Scientist: The target is a bacterial DUF4258 domain-containing protein: MFFGSLQVLSLFQSCEWYILLKDVMASVENGKVVEYYPEYPKGPCVLVLQKNREGNPIHVVWGIPKNAFSPAVLVTAYKPDPLIWSDDFMERRK

The starting nanobody, numbered sequentially, is: QVQLVESGGGSVQPGESLRLSCQASGRIDNFAIMAWYRQAPGKQRELVARIIARTYIEYGDSAWGRFTISRDNTRNTVYLQMTSLNVEDTAVYYCNGGRLSFSAPPTFKDYWGRGTQVTVSS

This is the structural model for those sequences.
């Protein structure tokens, strides 16, 4: 029951961090490009490894604009799963 | 600002090979796209090859399996290995790159080198 997890989240919230839009925006130029998704339903996008101010890793998916004058689209952002991703979060585990 | 500088161009005979290099003045691992374009006199600039992210590669029709693009993020360099060159490959070859740049909203900023001449003649 995830309402019982409120107590667990309260305990882990002393060590927990959240993805903030400001951290995503501030780190975009310092990110590392990881993967390309040409067949994404809303258009092609790239996965970028970024970090918040404390150095915590964030995977961010950016939509590639159709032309140079269109803005990039923030599609999603998430905490990379260390069971799925290598220690540096740049490669999927096999 | 990142500057892209091409090298390795020159004059060769048909059937020979050349390797073009594009040296960036800064890191390229934040570039989503690195590419080579070319422009022959009187023609429009055309895509030769692009590499998207680390490993996704698209070749233009003109490359016909003769050219290979690669990127070395540790050396901030992009290469174009050209083999079996012919006279139709004579052009100025341009390095191109695109990366996310902070702005409101963020955009893909486009960078171009000055070009390097490749001339194929007998």
């Amino acid at each position: 029951m995830f309402f019982g997890s409120l107590q667990v989240l309260s305990l882990f919230q002393s060590c927990e961090w959240y993805i903030l839009l400001k951290d995503v925006m501030a780190s975009v130029e310092n990110g590392k490009v990881v993967e390309y998704y040409p067949e994404y339903p809303k258009g092609p996008c790239v996965l970028v490894l970024q970090k918040n101010r404390e150095g915590n890793p964030i995977h961010v998916v950016w939509g590639i604009p159709k032309n140079a004058f269109s803005p990039a689209v923030l599609v999603t952002a998430y905490k990379p799963d260390p069971l799925i991703w290598s220690d540096d979060f740049m490669e999927r585990r096999k | 600002q990142v500057q892209l500088v091409e090298s390795g161009g020159g004059s060769v005979q048909p059937g020979e090979s050349l390797r073009l290099s594009c040296q960036a003045s800064g890191r390229i691992d934040n570039f989503a796209i690195m590419a080579w374009y070319r422009q022959a006199p009187g023609k429009q600039r055309e895509l030769v090859a692009r590499i998207i992210a680390r490993t996704y590669i698209e070749y233009g029709d003109s490359a016909w399996g003769r050219f290979t693009i690669s990127r070395d993020n540790t050396r901030n360099t992009v290469y174009l290995q050209m083999t079996s060159l012919n006279v139709e490959d004579t052009a100025v070859y341009y390095c191109n790159g695109g990366r996310l740049s902070f702005s409101a909203p963020p955009t893909f900023k486009d960078y171009w080198g000055r070009g390097t001449q490749v001339t194929v003649s007998s």

Colleague: The structures and outcomes here all come from computer models judged at the interface, not from measurements.

Scientist: What happens with A32N in the binder's CDR1 and L100N in CDR3?

Colleague: The mutant underperforms badly in silico. A32 sits against target V46, and L100 against target V28 and W62. With asparagines there, the model cannot place the binder reliably. Polar amides probably suit these greasy surfaces poorly, though either change could be responsible.

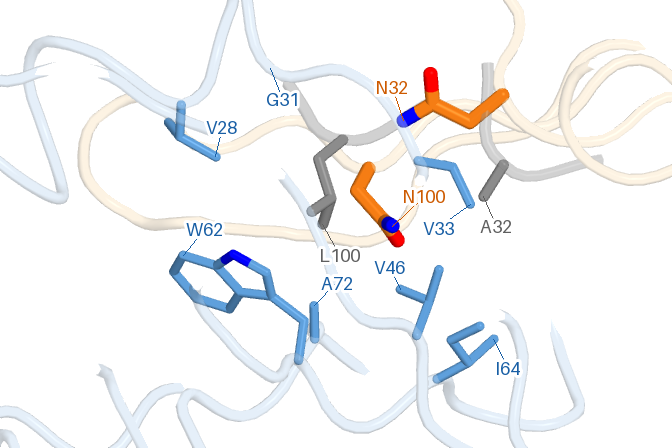
L100N and A32N near target V28, V33, V46 and W62, with old side chains gray, new ones orange and target residues blue. Each close-up shows one of several predicted models, with close polar atoms joined by dashes; the discussion ignores those that don't recur across predictions.

Scientist: And D29S in CDR1 with F102Y in CDR3?

Colleague: That scores far below the starting design. S29 keeps the aspartate's contact with target K32 and its backbone hydrogen bond to V33. Y102 keeps the phenylalanine's contacts with target M25 and E29 and adds V28. The visible loss is nearby, where binder R27 stops hydrogen bonding to the backbone of target N30 and G31.

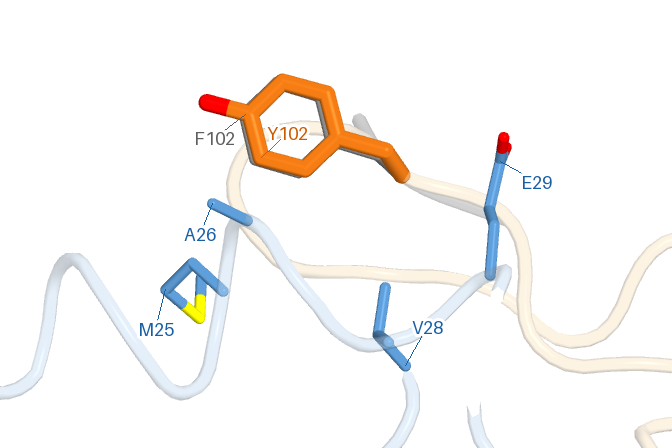
F102Y beside target M25, A26, V28 and E29.

Scientist: How about A53G in CDR2 with T107D in CDR3?

Colleague: It is predicted to impair binding severely, and no dependable pose emerges. A53 rests on target E35 and Y36, while T107 only grazes S70, P71 and A72. Glycine removes a methyl and loosens the backbone, and aspartate brings a charge to the interface. Either could be costly.

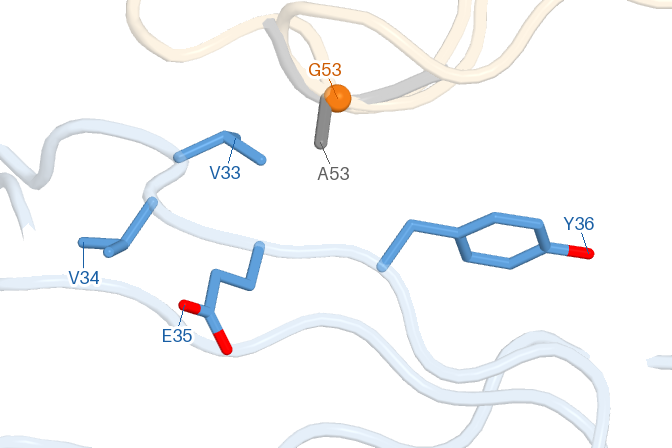
A53G beside target V33, V34, E35 and Y36.

Scientist: What does D29S do alone?

Colleague: It comes out behind in the prediction. The backbone bond to target V33 survives, but the contact with K32 goes, as does binder R27's bond to target G31. The aspartate's negative charge may help beside that lysine, or help hold CDR1 in shape.

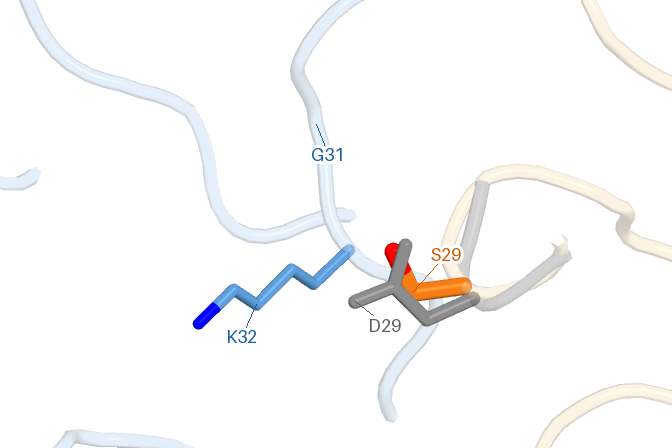
D29S near target G31 and K32.

Scientist: What about binder N30D in CDR1 with S101W in CDR3?

Colleague: The modelled interaction gets much weaker, with no trustworthy placement. Both original residues hydrogen bond to target E29, N30 through that glutamate's backbone. Aspartate cannot donate such a bond and puts like charges close together, while tryptophan may be too bulky. Their effects can't be separated.

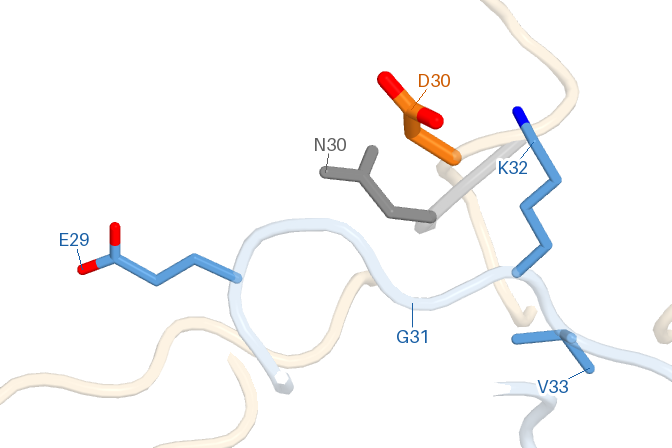
Binder N30D near target E29, G31, K32 and V33.

Scientist: And binder N30S with R54T in CDR2?

Colleague: This mutant underperforms the starting design in silico. S30 loses the bond to target E29 and merely brushes the surface. R54 lies against target M90, bonds to the backbone of V34 and M90, and forms a salt bridge with E91. Short, uncharged threonine keeps none of that, so both sites give something up.

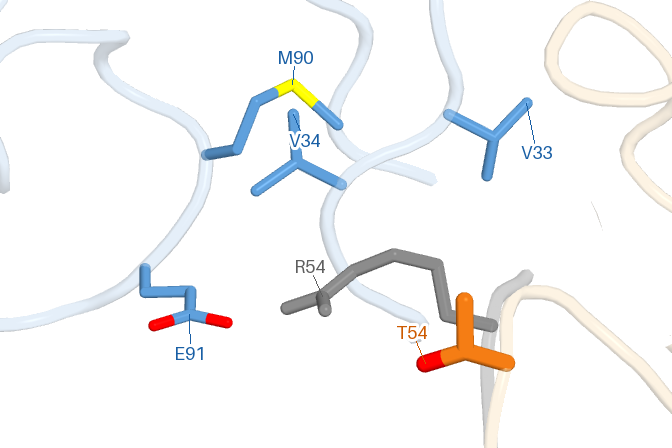
R54T with target V33, V34, M90 and E91.

Scientist: How do F102Y and P106V, both in CDR3, fare together?

Colleague: They come out ahead in the prediction and are carried forward as the best design so far. Y102 makes the same contacts as phenylalanine. V106 keeps proline's contact with target W62 and its backbone bond to A72, but leans on V28 in place of M25. A branched side chain may fit this hydrophobic patch better, though neither change is tested alone.

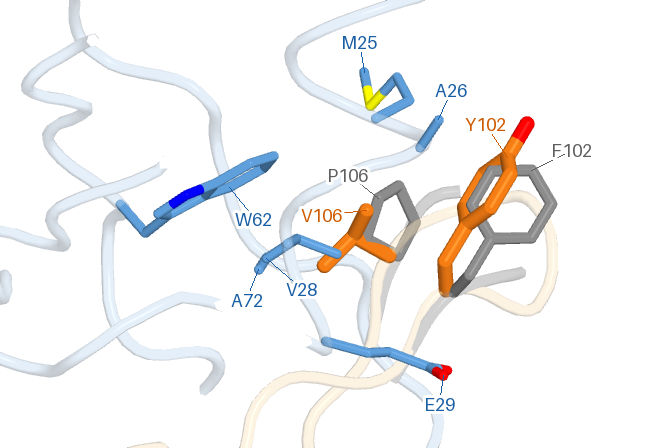
P106V and F102Y among target M25, A26, V28, E29, W62 and A72.

Scientist: What does F108W in CDR3 do on top of that?

Colleague: It is predicted to improve binding, and it stays. Phenylalanine touches target I64 and P65. Tryptophan keeps those, reaches V46 and A72, and hydrogen bonds to the backbone of G63. The larger ring offers more nonpolar surface and an NH donor that phenylalanine lacks, which plausibly explains the gain.

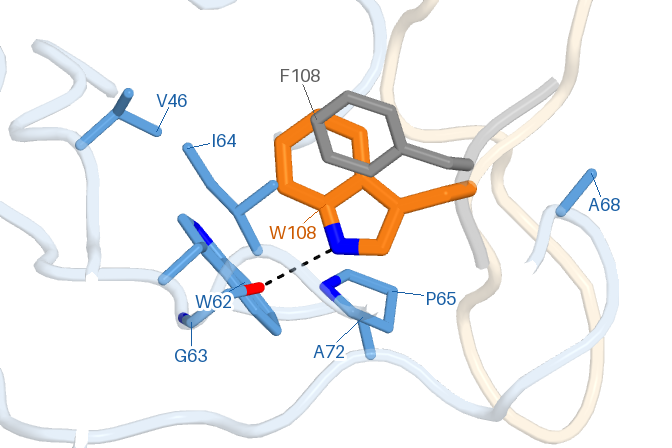
F108W among target V46, W62, G63, I64, P65 and A72.

Scientist: What if binder D29 becomes methionine, D29M?

Colleague: The mutant scores far below the best design so far. M29 keeps the backbone bond to target V33 and lies against K32, which D29 no longer does in this background. Binder N30 and R99 gain bonds to the target's backbone, but R27 loses its whole hold on target N30 and G31. Again, the aspartate may help organize CDR1.

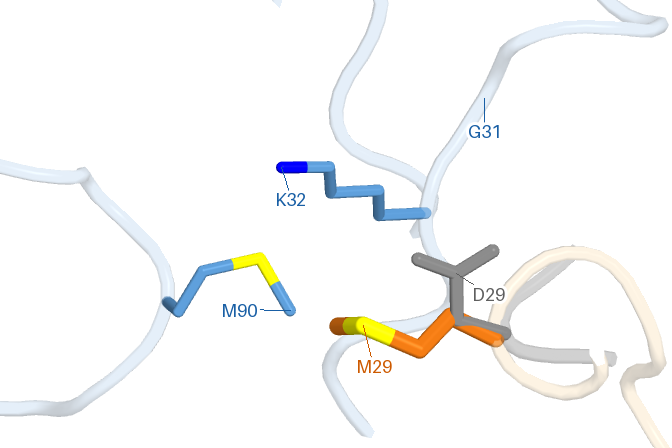
D29M near target G31, K32 and M90.

Scientist: And I28L with D29S, side by side in CDR1?

Colleague: The modelled interaction gets weaker. Neither isoleucine nor leucine at 28 touches the target consistently. S29 keeps the V33 bond and contacts K32. Binder N30 trades its bond to target E29 for bonds to V28 and G31, and R27 lets go of G31. This resembles the setback with D29S alone, so the effect of I28L is unclear.

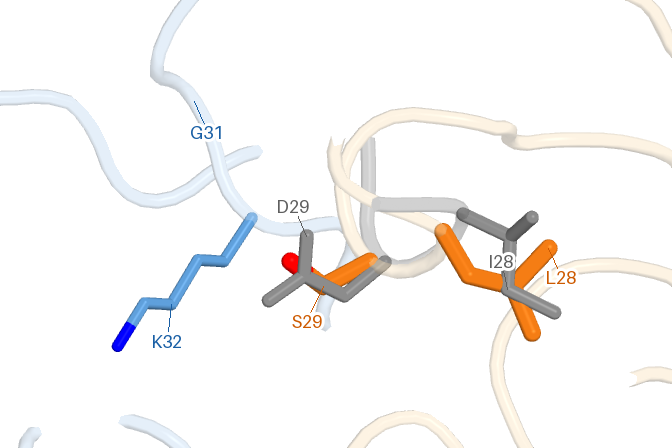
D29S and I28L, with target G31 and K32.

Scientist: What about binder N30F with I52V in CDR2?

Colleague: It underperforms by a wide margin in silico. F30 rests on the target's own N30 but cannot make the hydrogen bond to E29, and binder R27 loses its contacts with target N30 and G31. Valine at 52 still meets target Y36, as isoleucine does. That suggests the bulky ring is the problem, without isolating it.

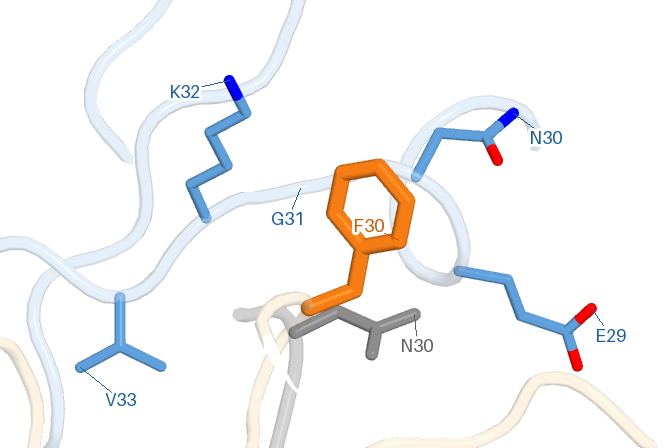
Binder N30F near target E29, N30, G31, K32 and V33.

Scientist: How does S101G in CDR3 do?

Colleague: It scores about level with the best design so far and isn't kept. In this background, serine only skims target V28 and E29, and so does glycine. Binder Y102 and W108 shed some packing at no evident cost. The serine hydroxyl seems dispensable here.

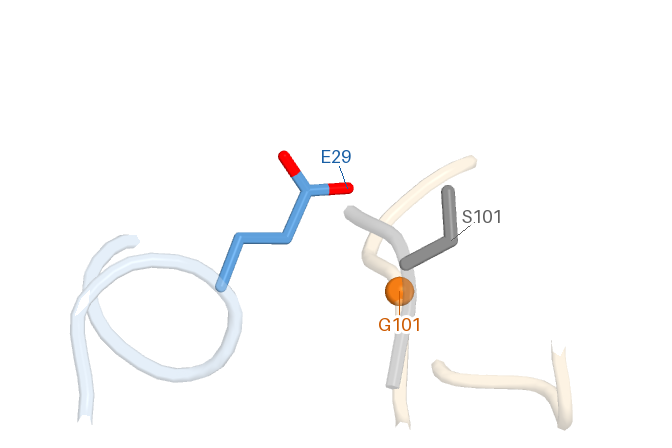
S101G beside target E29.

Scientist: And D29A with L100P?

Colleague: That pair comes out far behind in the prediction. A29 keeps the V33 bond and touches target K32, and P100 still meets V28 and W62, as leucine does. However, binder Y102, P105 and W108 lose contact with target A26, P71 and V46, respectively. Proline may distort CDR3, but losing D29 is already unfavorable by itself.

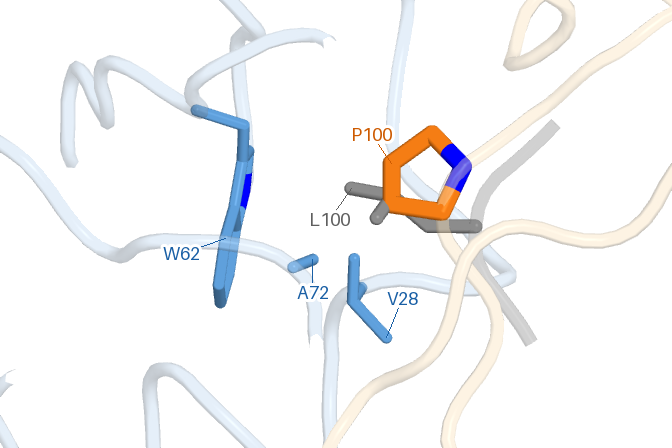
L100P against target V28, W62 and A72.

Scientist: What happens with R54T and V106L?

Colleague: They are predicted to impair binding. L106 keeps valine's contacts, now with target M25, V28 and W62, plus the backbone bond to A72, and adds packing on A72. T54 only brushes target V33 and V34, giving up arginine's hydrogen bonds and the E91 salt bridge. The lost arginine is the likelier cause, so leucine's own worth remains open.

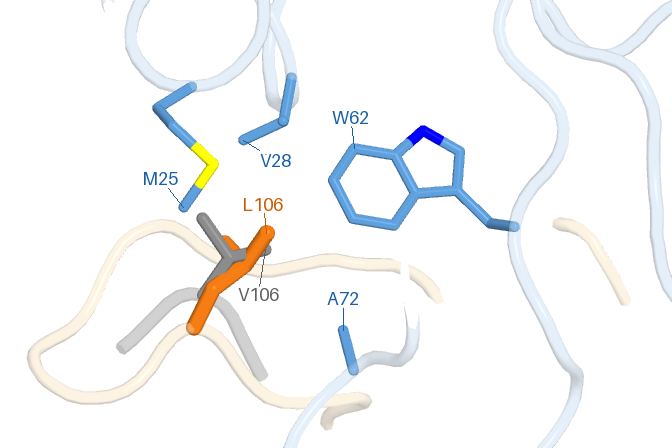
V106L among target M25, V28, W62 and A72.

Scientist: How about binder N30Q with S101V?

Colleague: The mutant scores below the best design so far. Glutamine preserves the bond to the backbone of target E29, and valine, like serine, hardly meets V28 or E29. Binder R27 loses packing on target N30, and Y102 on A26, while D29 and A32 gain some. These small shifts don't clearly explain the decline.

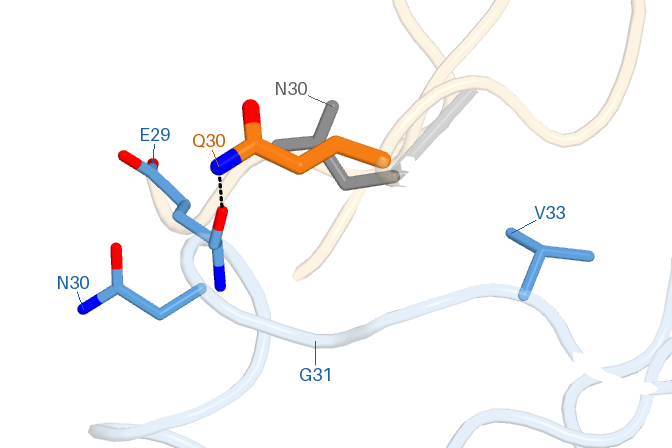
Binder N30Q near target E29, N30, G31 and V33.

Scientist: And F31M in CDR1?

Colleague: The modelled interaction is essentially unchanged, so phenylalanine stays. Either side chain makes only glancing contact with target V33, which may be why the swap matters little. Binder W108 loses its bond to target G63 without an obvious penalty, so that bond may not be essential.

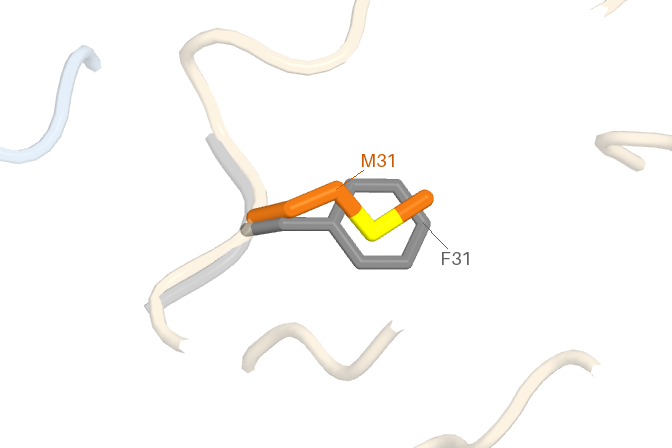
F31M, with no target residue close enough to be drawn.

Scientist: What do G98M and R99K in CDR3 do?

Colleague: This mutant outperforms the best design so far in silico, and both changes are kept. Glycine has no steady contact, whereas M98 settles against target I64, P65 and F69. Position 99 stays off the target as either arginine or lysine. Binder T107 gains a hydrogen bond to target S70, and W108 gains a backbone bond with F69 while leaving V46. Methionine covering a hydrophobic patch is the likely reason, though it isn't tested alone.

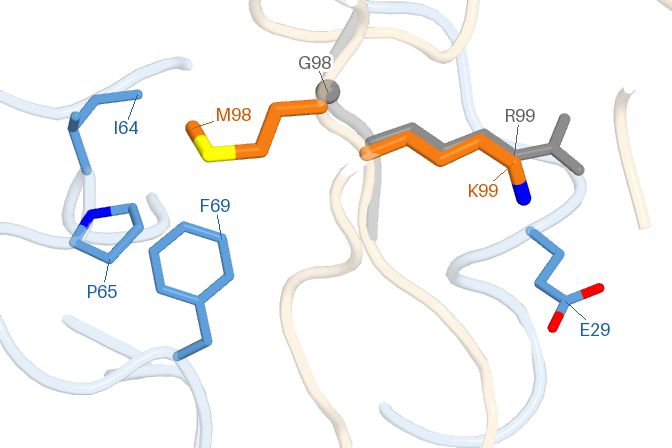
G98M and R99K, with target E29, I64, P65 and F69.

Scientist: And P105I in CDR3?

Colleague: It comes out about even in the prediction and isn't carried forward. Isoleucine rests on target P71 just as proline does. Binder W108 gains contact with target I64, while T107 loses its bond to S70. Either nonpolar side chain seems adequate.

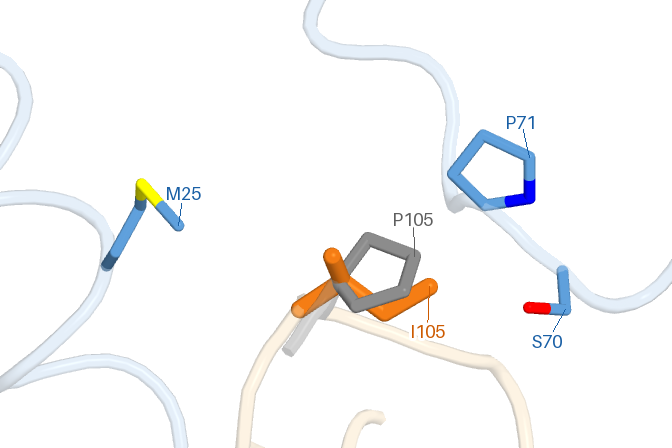
P105I near target M25, S70 and P71.

Scientist: Which design is best overall?

Colleague: The one carrying G98M, R99K, F102Y, P106V and F108W, all in CDR3. It scores far above the starting design, and its predicted interface is confident: QVQLVESGGGSVQPGESLRLSCQASGRIDNFAIMAWYRQAPGKQRELVARIIARTYIEYGDSAWGRFTISRDNTRNTVYLQMTSLNVEDTAVYYCNGMKLSYSAPVTWKDYWGRGTQVTVSS

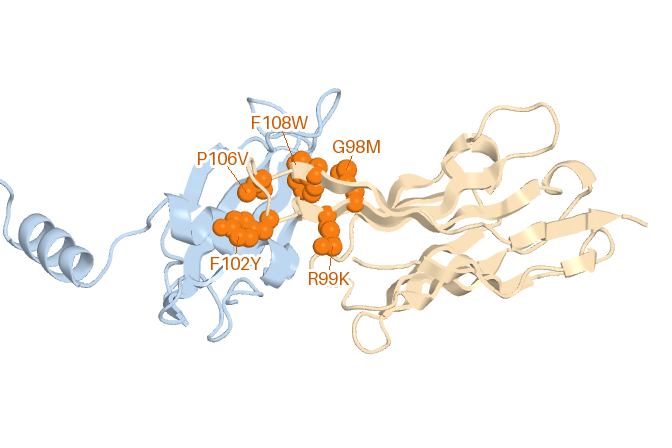
The final complex, with the target pale blue, the binder pale orange and side chains that differ from the start as orange spheres.

Scientist: So what does this target want from a binder?

Colleague: The predictions favor a CDR3 that covers its hydrophobic surface. That means leucine at 100 and valine at 106 against target V28 and W62, an aromatic ring at 102 along the helix bearing M25 and E29, and methionine at 98 with tryptophan at 108 around P65 and F69. Of the changes kept, only F108W shows its benefit in isolation.

In CDR1 and CDR2, they favor keeping the polar network: binder R27, D29 and N30 along target residues 29 to 33, and a long, positive R54 reaching target M90 and E91. Small alanines at binder 32 and 53 meet target V46 and Y36, and I52 and Y56 also rest on Y36. Binder positions 31, 101 and 105 tolerate the single swaps tried.

The clearest thing to avoid is replacing D29. Mutants that replace binder N30, shorten R54, or put asparagine or proline at 100 also fall behind in the predictions, although each carries a second change.